The target was a resolvase/invertase-type recombinase catalytic domain-containing protein from Nocardia, possibly a single domain of it, and the binder was a 125-residue nanobody. All structures and binding outcomes were computed predictions, not assay measurements. Residues are numbered sequentially along each chain, not by an antibody scheme.

Target: MTRPYMAPRPLGSSLPKAVGYLRLELSGSAWEREELALLELAGQHRYDLVKTLRIGPQVWEPVSRLLIVVRRMGAEAVVTPTLDHVGAPEEVQRVCHLIVGSPGLILPRLNSFGGGR

Starting design: QVQLQESGGGLVQAGGSLRLSCAASGGTFSFDIMGWFRQAPGKEREFVAASTGSSGSTYYADSVRGRFTISRDNAKNTVYLEMNSLKPEDTAVYYCAAADVVSYPVGSRDDYDFWGQGTQVTVSS

This is the structural model for those sequences.
């Protein structure tokens, strides 16, 4: 699938950023539908979904890798279809909010000592 | 801060060969995937080839399979594209691309976070 190169995002989005997260071994054939649903979910919670990661089973430590992207993008939330995709939600919550599509949950960022904001 | 710099482009006769290089610089990094896209005049940027980090998996667009070979030197943070049996249809600006995490399927340009400035490849008939 090729996305239009000349279709830019709205200029100067003021919404906080989110990163979508799918483990393909869990999504199976539904991954395209789930990716669209994450876009809707982020919008419902007033996040700008700037990227969705579709992680294959061969990628080790997938949540650690997700968090590299979250930090690089300056994202404030991760959106994912179910908790099964992330495993231990606390790893995500130490860095940002976690928004789960089913069951509809918002797991807020945990307070961290010395983080500075 | 992280920069990708392509080199090796130029003018070549049809049937000829070129080798492109892309070196990553400007900080500490470990890309899970590096690869190449190209854009011909009037066309959309399209996937050419990619190589994953330590696993060494390679991926090719159908239009270049068998003629192009991607390789990677992780010690130098460099990816190479050996282009053989070049055709006029291969004429394009070739862009190096990289991402911290590989997403599947591999060929979507929106999944790559870092891009070079591009190098021109021109294949004359």
């Amino acid at each position: 699938m090729t996305r239009p190169y000349m279709a830019p995002r709205p200029l100067g989005s003021s919404l906080p950023k989110a990163v979508g997260y799918l483990r393909l071994e869990l999504s199976g054939s539904a991954w395209e539908r789930e990716e669209l649903a994450l876009l809707e979910l982020a919008g419902q919670h007033r996040y700008d979904l700037v990227k969705t990661l579709r992680i294959g089973p061969q990628v080790w430590e997938p949540v650690s890798r997700l968090l590299i992207v979250v930090r690089r993008m300056g994202a404030e939330a991760v959106v994912t279809p179910t908790l099964d995709h992330v495993g231990a939600p606390e790893e995500v919550q130490r860095v940002c909010h976690l928004i789960v599509g089913s069951p509809g949950l918002i797991l807020p960022r945990l307070n961290s000592f010395g983080g500075g904001r | 801060q992280v920069q990708l710099q392509e080199s090796g482009g130029g003018l070549v006769q049809a049937g000829g060969s070129l080798r492109l290089s892309c070196a990553a610089s400007g900080g500490t990094f470990s890309f899970d995937i590096m690869g190449w896209f190209r854009q011909a005049p009037g066309k959309e940027r399209e996937f050419v080839a990619a190589s994953t980090g330590s696993s060494g998996s390679t991926y090719y667009a159908d239009s270049v399979r068998g003629r192009f070979t991607i390789s990677r030197d992780n010690a130098k943070n460099t990816v190479y594209l050996e282009m053989n049996s070049l055709k006029p249809e291969d004429t394009a600006v070739y862009y190096c691309a990289a991402a911290d995490v590989v997403s599947y399927p591999v060929g979507s340009r929106d999944d790559y976070d870092f891009w070079g400035q591009g190098t021109q490849v021109t294949v004359s008939s």

The starting design, which served as the first lead, sat on the target mainly through CDR3. Binder S103 and Y104 hydrogen-bonded to the strand backbone at target R54, while V101 lay against target I55, R65 and V69, and P105 against target W31. Binder D32, D100, D111 and D113 formed salt bridges with target R65, R72, R54 and K51, respectively.

## Candidate 1: Y104L/D110R

Besides its backbone bonds, binder Y104 touched target L24, G56 and Q58, while D110 grazed target R3 and K51. The substitutions were predicted to strengthen binding, and this became the current lead. L104 kept the backbone bonds and the contact with target L24. R110 gained a salt bridge to target E35, which may have outweighed its closeness to the positive target R54.

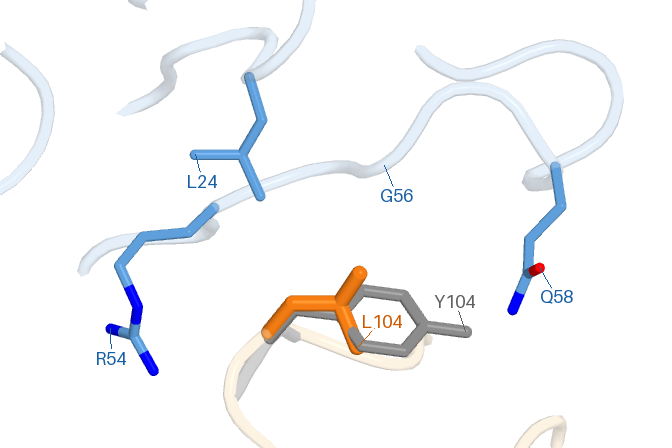
Y104L beside target L24, R54, G56 and Q58, with the old side chain gray, the new one orange and target residues blue. Dashes in these pictures mark polar contacts in a single prediction; the text counts only contacts that most of the models share.

## Candidate 2: V101Q/R110F

In the current lead, V101 rested on target R65 and R110 paired with target E35. Predicted binding weakened sharply, and the complex could not be modelled reliably. Phenylalanine cannot form that salt bridge, and glutamine may have suited valine's largely nonpolar surroundings poorly.

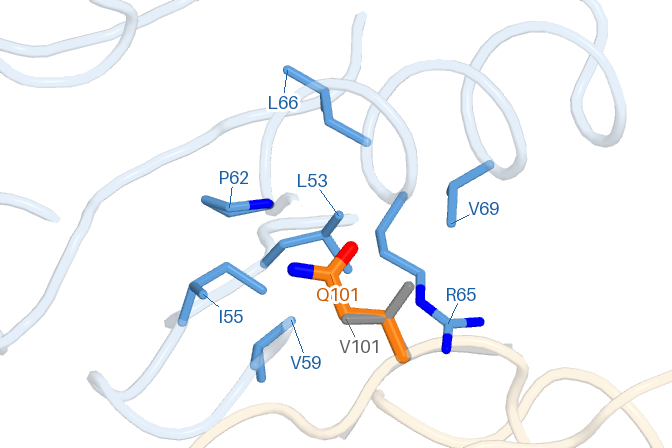
V101Q laid onto the earlier pose, near target I55, R65 and V69.

## Candidate 3: A99S/L104F/R110E

Binder A99 had no stable contact, L104 touched target L24, and R110 bridged to target E35. These changes were expected to hurt considerably. F104 kept the backbone bonds but traded target L24 for G56, S99 and E110 only brushed target K51, and S103 stopped packing against target R54. Reversing the charge that had paired with target E35 probably contributed.

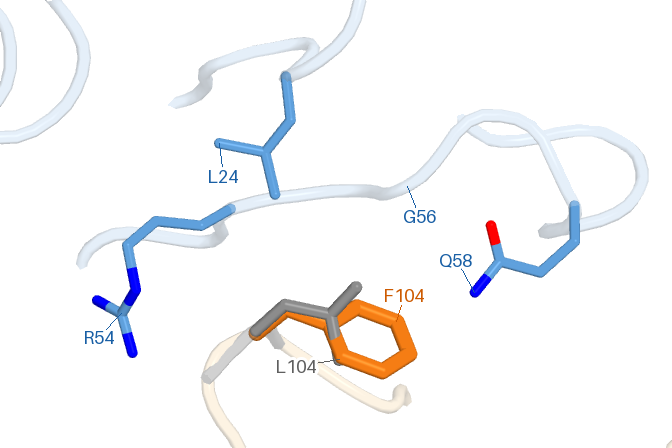
L104F with target L24, R54, G56 and Q58.

## Candidate 4: S103T/L104I/D113N

Binder S103 and L104 held the target strand at R54, and D113 paired with target K51. A large loss of binding was predicted, with no dependable placement. Adjacent beta-branched residues may have crowded the strand, and asparagine removed a charge.

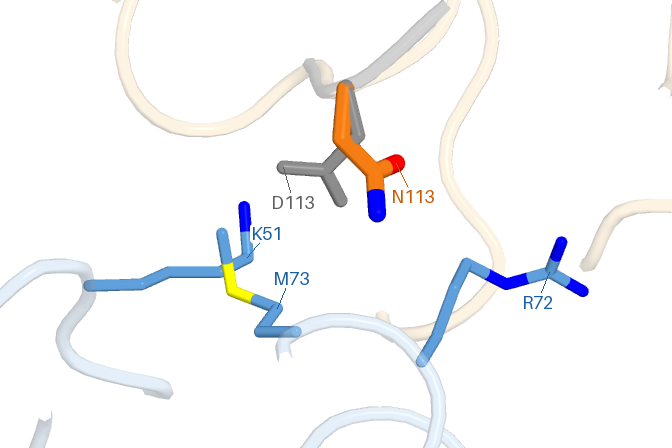
D113N overlaid on the earlier pose, with target K51, R72 and M73.

## Candidate 5: Y59T/F114Q

Y59 in CDR2 skimmed target Q58, and F114 lay against target R72. The pair was predicted to weaken binding. T59 made no lasting contact and Q114 only grazed the arginine, suggesting that the ring had provided useful packing.

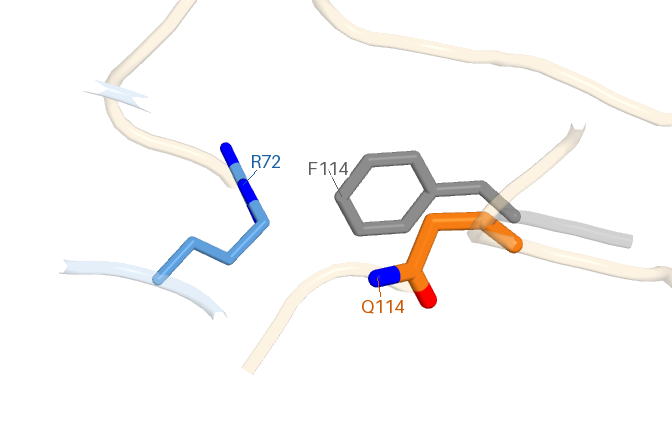
F114Q beside target R72.

## Candidate 6: D100L/S103D

Binder D100 contacted target I68 and R72, while S103 bonded to the backbone of target R54. Binding was expected to suffer greatly, and its geometry became uncertain. Leucine offered the target's R72 no polar partner, and aspartate cannot donate a hydrogen bond as serine's hydroxyl does.

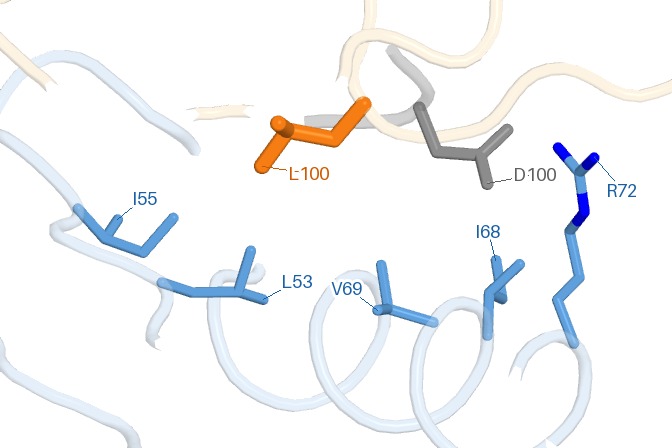
D100L among target I68, V69 and R72.

## Candidate 7: D32M/S103I/L104W

Binder D32 now only brushed target V59, while S103 and L104 gripped the strand at target R54. The substitutions were predicted to weaken binding greatly. M32 made no stable contact, I103 lay on target L53 and R54, and W104 spread over target L24, I55 and G56. The added packing apparently did not offset losing the serine's hydrogen bond and the contact between D100 and target I68.

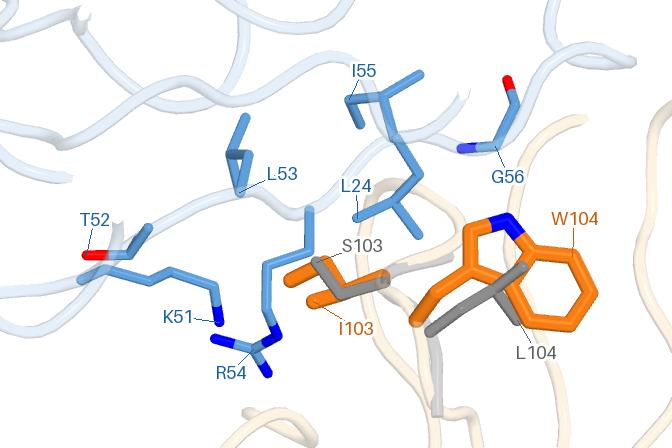
L104W/S103I against target L24, L53, R54, I55 and G56.

## Candidate 8: D100N/D113E

The binder's two aspartates paired with target R72 and K51, respectively. Replacing them was expected to hurt badly, and left no credible pose. Asparagine removed one charge and glutamate extended the other's reach, and either could have disturbed the fit.

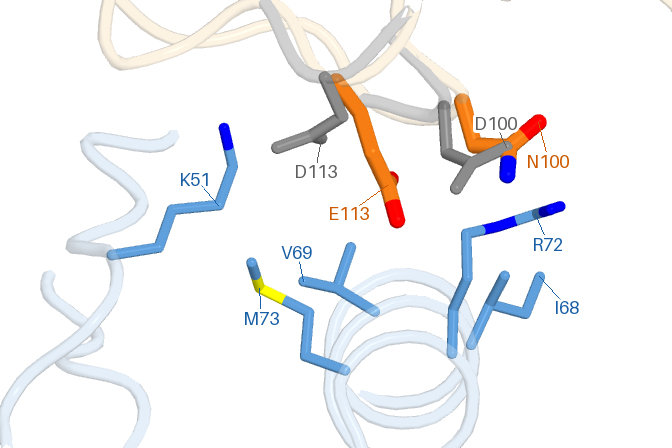
D100N/D113E laid onto the earlier pose, near target K51, I68 and R72.

## Candidate 9: S57A/Y59K

Binder S57 had no regular contact, and Y59 lightly touched target Q58. Weaker binding was predicted. Neither new residue engaged the target, and S103 lost its packing on target R54, though the contacts gave no clear cause.

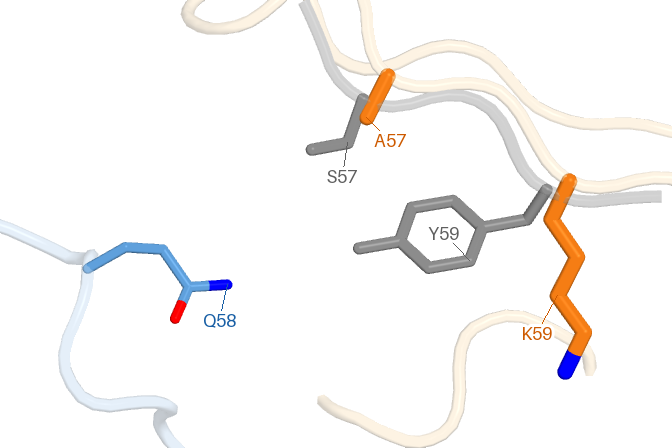
Y59K/S57A with target Q58.

## Candidate 10: S103D/D111N

Both original residues engaged target R54, S103 by a hydrogen bond and D111 by a salt bridge; D111 also made a backbone hydrogen bond with target K51. The candidate was predicted to bind far more weakly, in no well-defined position. Losing both the hydroxyl and the salt bridge plausibly loosened the hold on the strand.

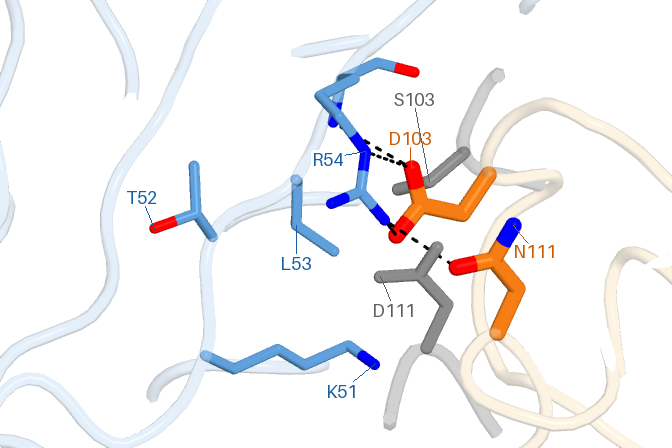
S103D/D111N along target K51, T52, L53 and R54.

## Candidate 11: Y112W/D113S/F114L

Binder Y112 grazed target K51, D113 paired with that lysine, and F114 rested on target R72. Together the changes were expected to do substantial harm. No reliable complex emerged, perhaps because a salt bridge and an aromatic contact went at once.

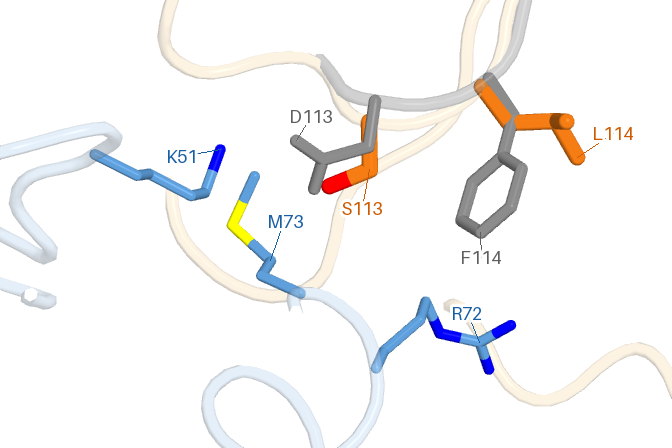
D113S/F114L superimposed on the earlier pose, with target K51, R72 and M73.

## Candidate 12: R109E/Y112F

Binder R109 made no consistent contact, and Y112 only skimmed target K51. This combination was expected to help and became the current lead. Contacts were unchanged and did not explain the gain, although a more negative loop might suit this basic surface.

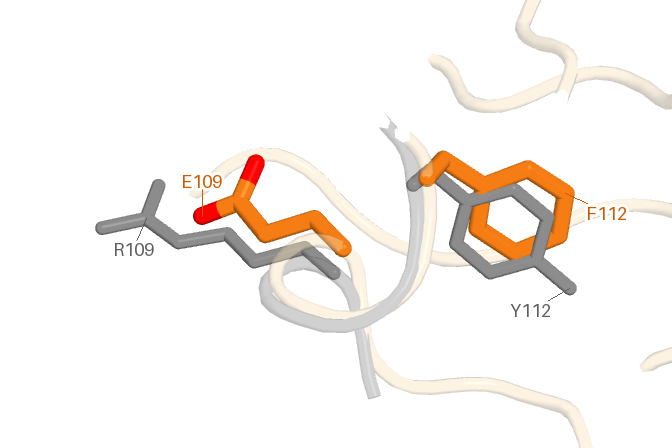
Y112F/R109E, with no target residue close enough to be drawn.

## Candidate 13: E109T/D111N

Binder E109 had no steady partner, whereas D111 engaged target K51 and R54. The substitutions were predicted to weaken binding. N111 kept only a hydrogen bond to target R54, S103 lost its packing on that residue, and P105 left target W31. New contacts from S30, D32 and D100 to target R65 apparently did not make up for these losses and the two missing charges.

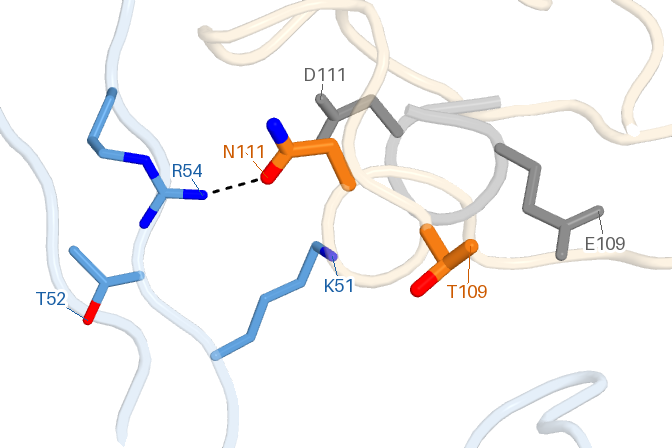
D111N/E109T near target K51, T52 and R54.

## Candidate 14: D32E/D100Q

Binder D32 grazed target V59, and D100 touched target I68 and bridged to target R72. Predicted binding was essentially unchanged, so the current lead stayed. In a shifted pose, Q100 hydrogen-bonded to target R72, and V101 moved from target I55 to V69. New salt bridges from E32 to target R65 and from D113 to target R72 may have compensated for the one lost.

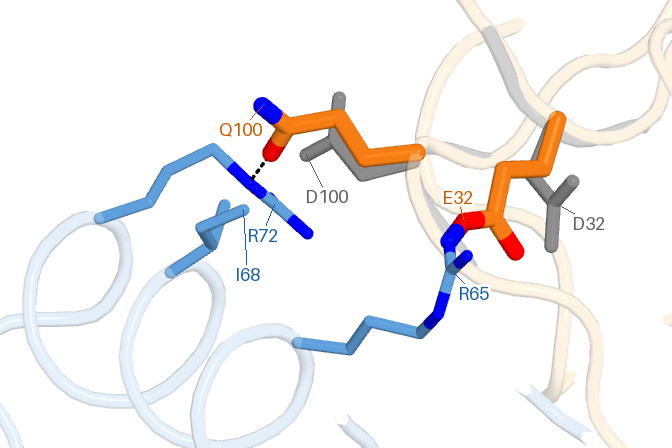
D100Q/D32E with target R65, I68 and R72, the old binder laid onto the new pose.

## Candidate 15: S103D/L104A

Binder S103 bonded to target R54, and L104 leaned on target L24. A steep drop in binding was predicted, and the pose was unresolved. Aspartate again removed the hydroxyl, and alanine was probably too short to reach target L24.

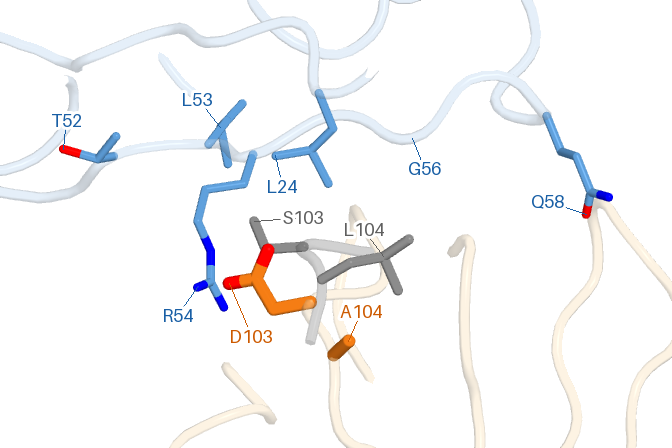
S103D/L104A near target L24, L53 and R54.

## Candidate 16: F31L/G53R/D100E

Binder F31 and G53 made no stable contacts, while D100 lay against target I68 and R72. The set was predicted to strengthen binding and became the current lead. E100 kept the salt bridge to target R72 and also reached target V69, while D113 gained its own bridge to that arginine. Binder L31 and R53 stayed off the target, so glutamate's extra length was a likely, though not isolated, cause.

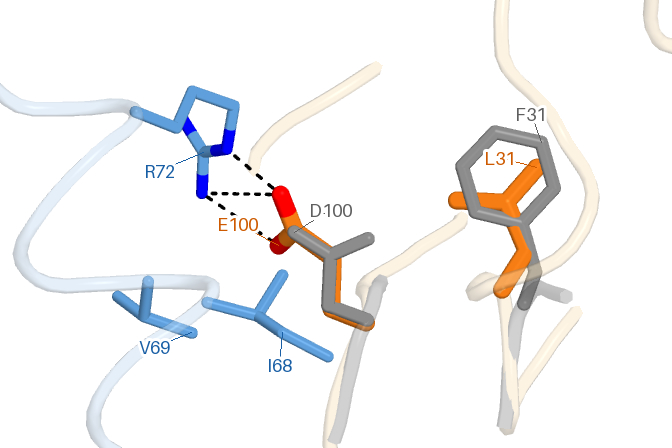
D100E/F31L with target I68, V69 and R72.

## Candidate 17: F112E/D113E

Binder F112 brushed target K51, and D113 now bridged target K51 and R72. The pair was expected to hurt severely, and gave no trustworthy pose. Glutamate may have been too long for position 113, or losing the ring at 112 may have unsettled the loop.

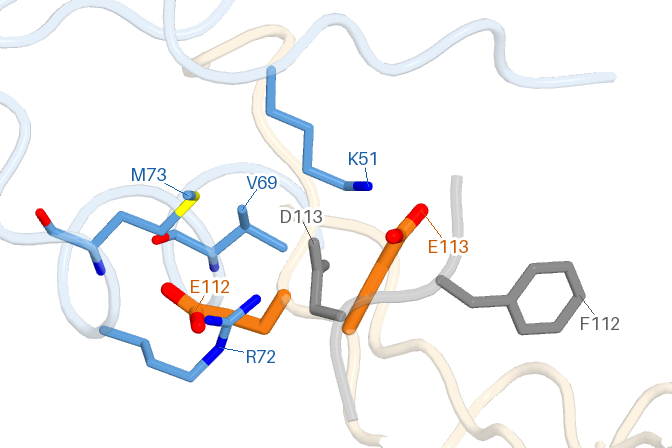
D113E/F112E overlaid on the earlier pose, near target K51, V69, R72 and M73.

## Final design and target preferences

Candidate 16 was the best overall, carrying F31L/G53R/D100E/Y104L/R109E/D110R/Y112F. It was predicted to bind far better than the starting design, with a confidently modelled interface.

Final design: QVQLQESGGGLVQAGGSLRLSCAASGGTFSLDIMGWFRQAPGKEREFVAASTRSSGSTYYADSVRGRFTISRDNAKNTVYLEMNSLKPEDTAVYYCAAAEVVSLPVGSERDFDFWGQGTQVTVSS

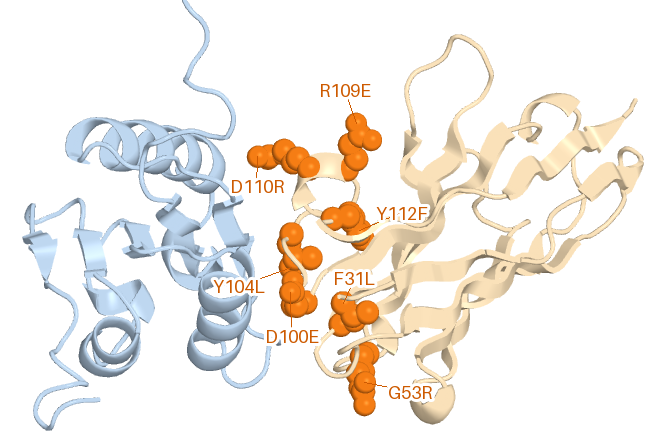
The final complex, with the target pale blue, the binder pale orange and side chains that differ from the start as orange spheres.

The predictions favored a CDR3 that held the target strand at R54 through a small hydroxyl side chain, S103, and the backbone of L104. They favored acidic partners for the target's basic residues: E100 for R72, D111 for R54, and D113 for K51 and R72. Binder R110 supplied the opposite charge for target E35. Nonpolar packing completed the interface, with V101 on target I55 and R65, L104 on target L24, P105 on target W31 and F114 on target R72.

Because substitutions were always combined, individual effects remained inferences. The predictions argued most consistently against replacing S103 or D113, even conservatively. They also disfavored neutralizing D111, giving up R110 or the ring of F114, and exchanging L104 for a smaller, beta-branched or aromatic residue.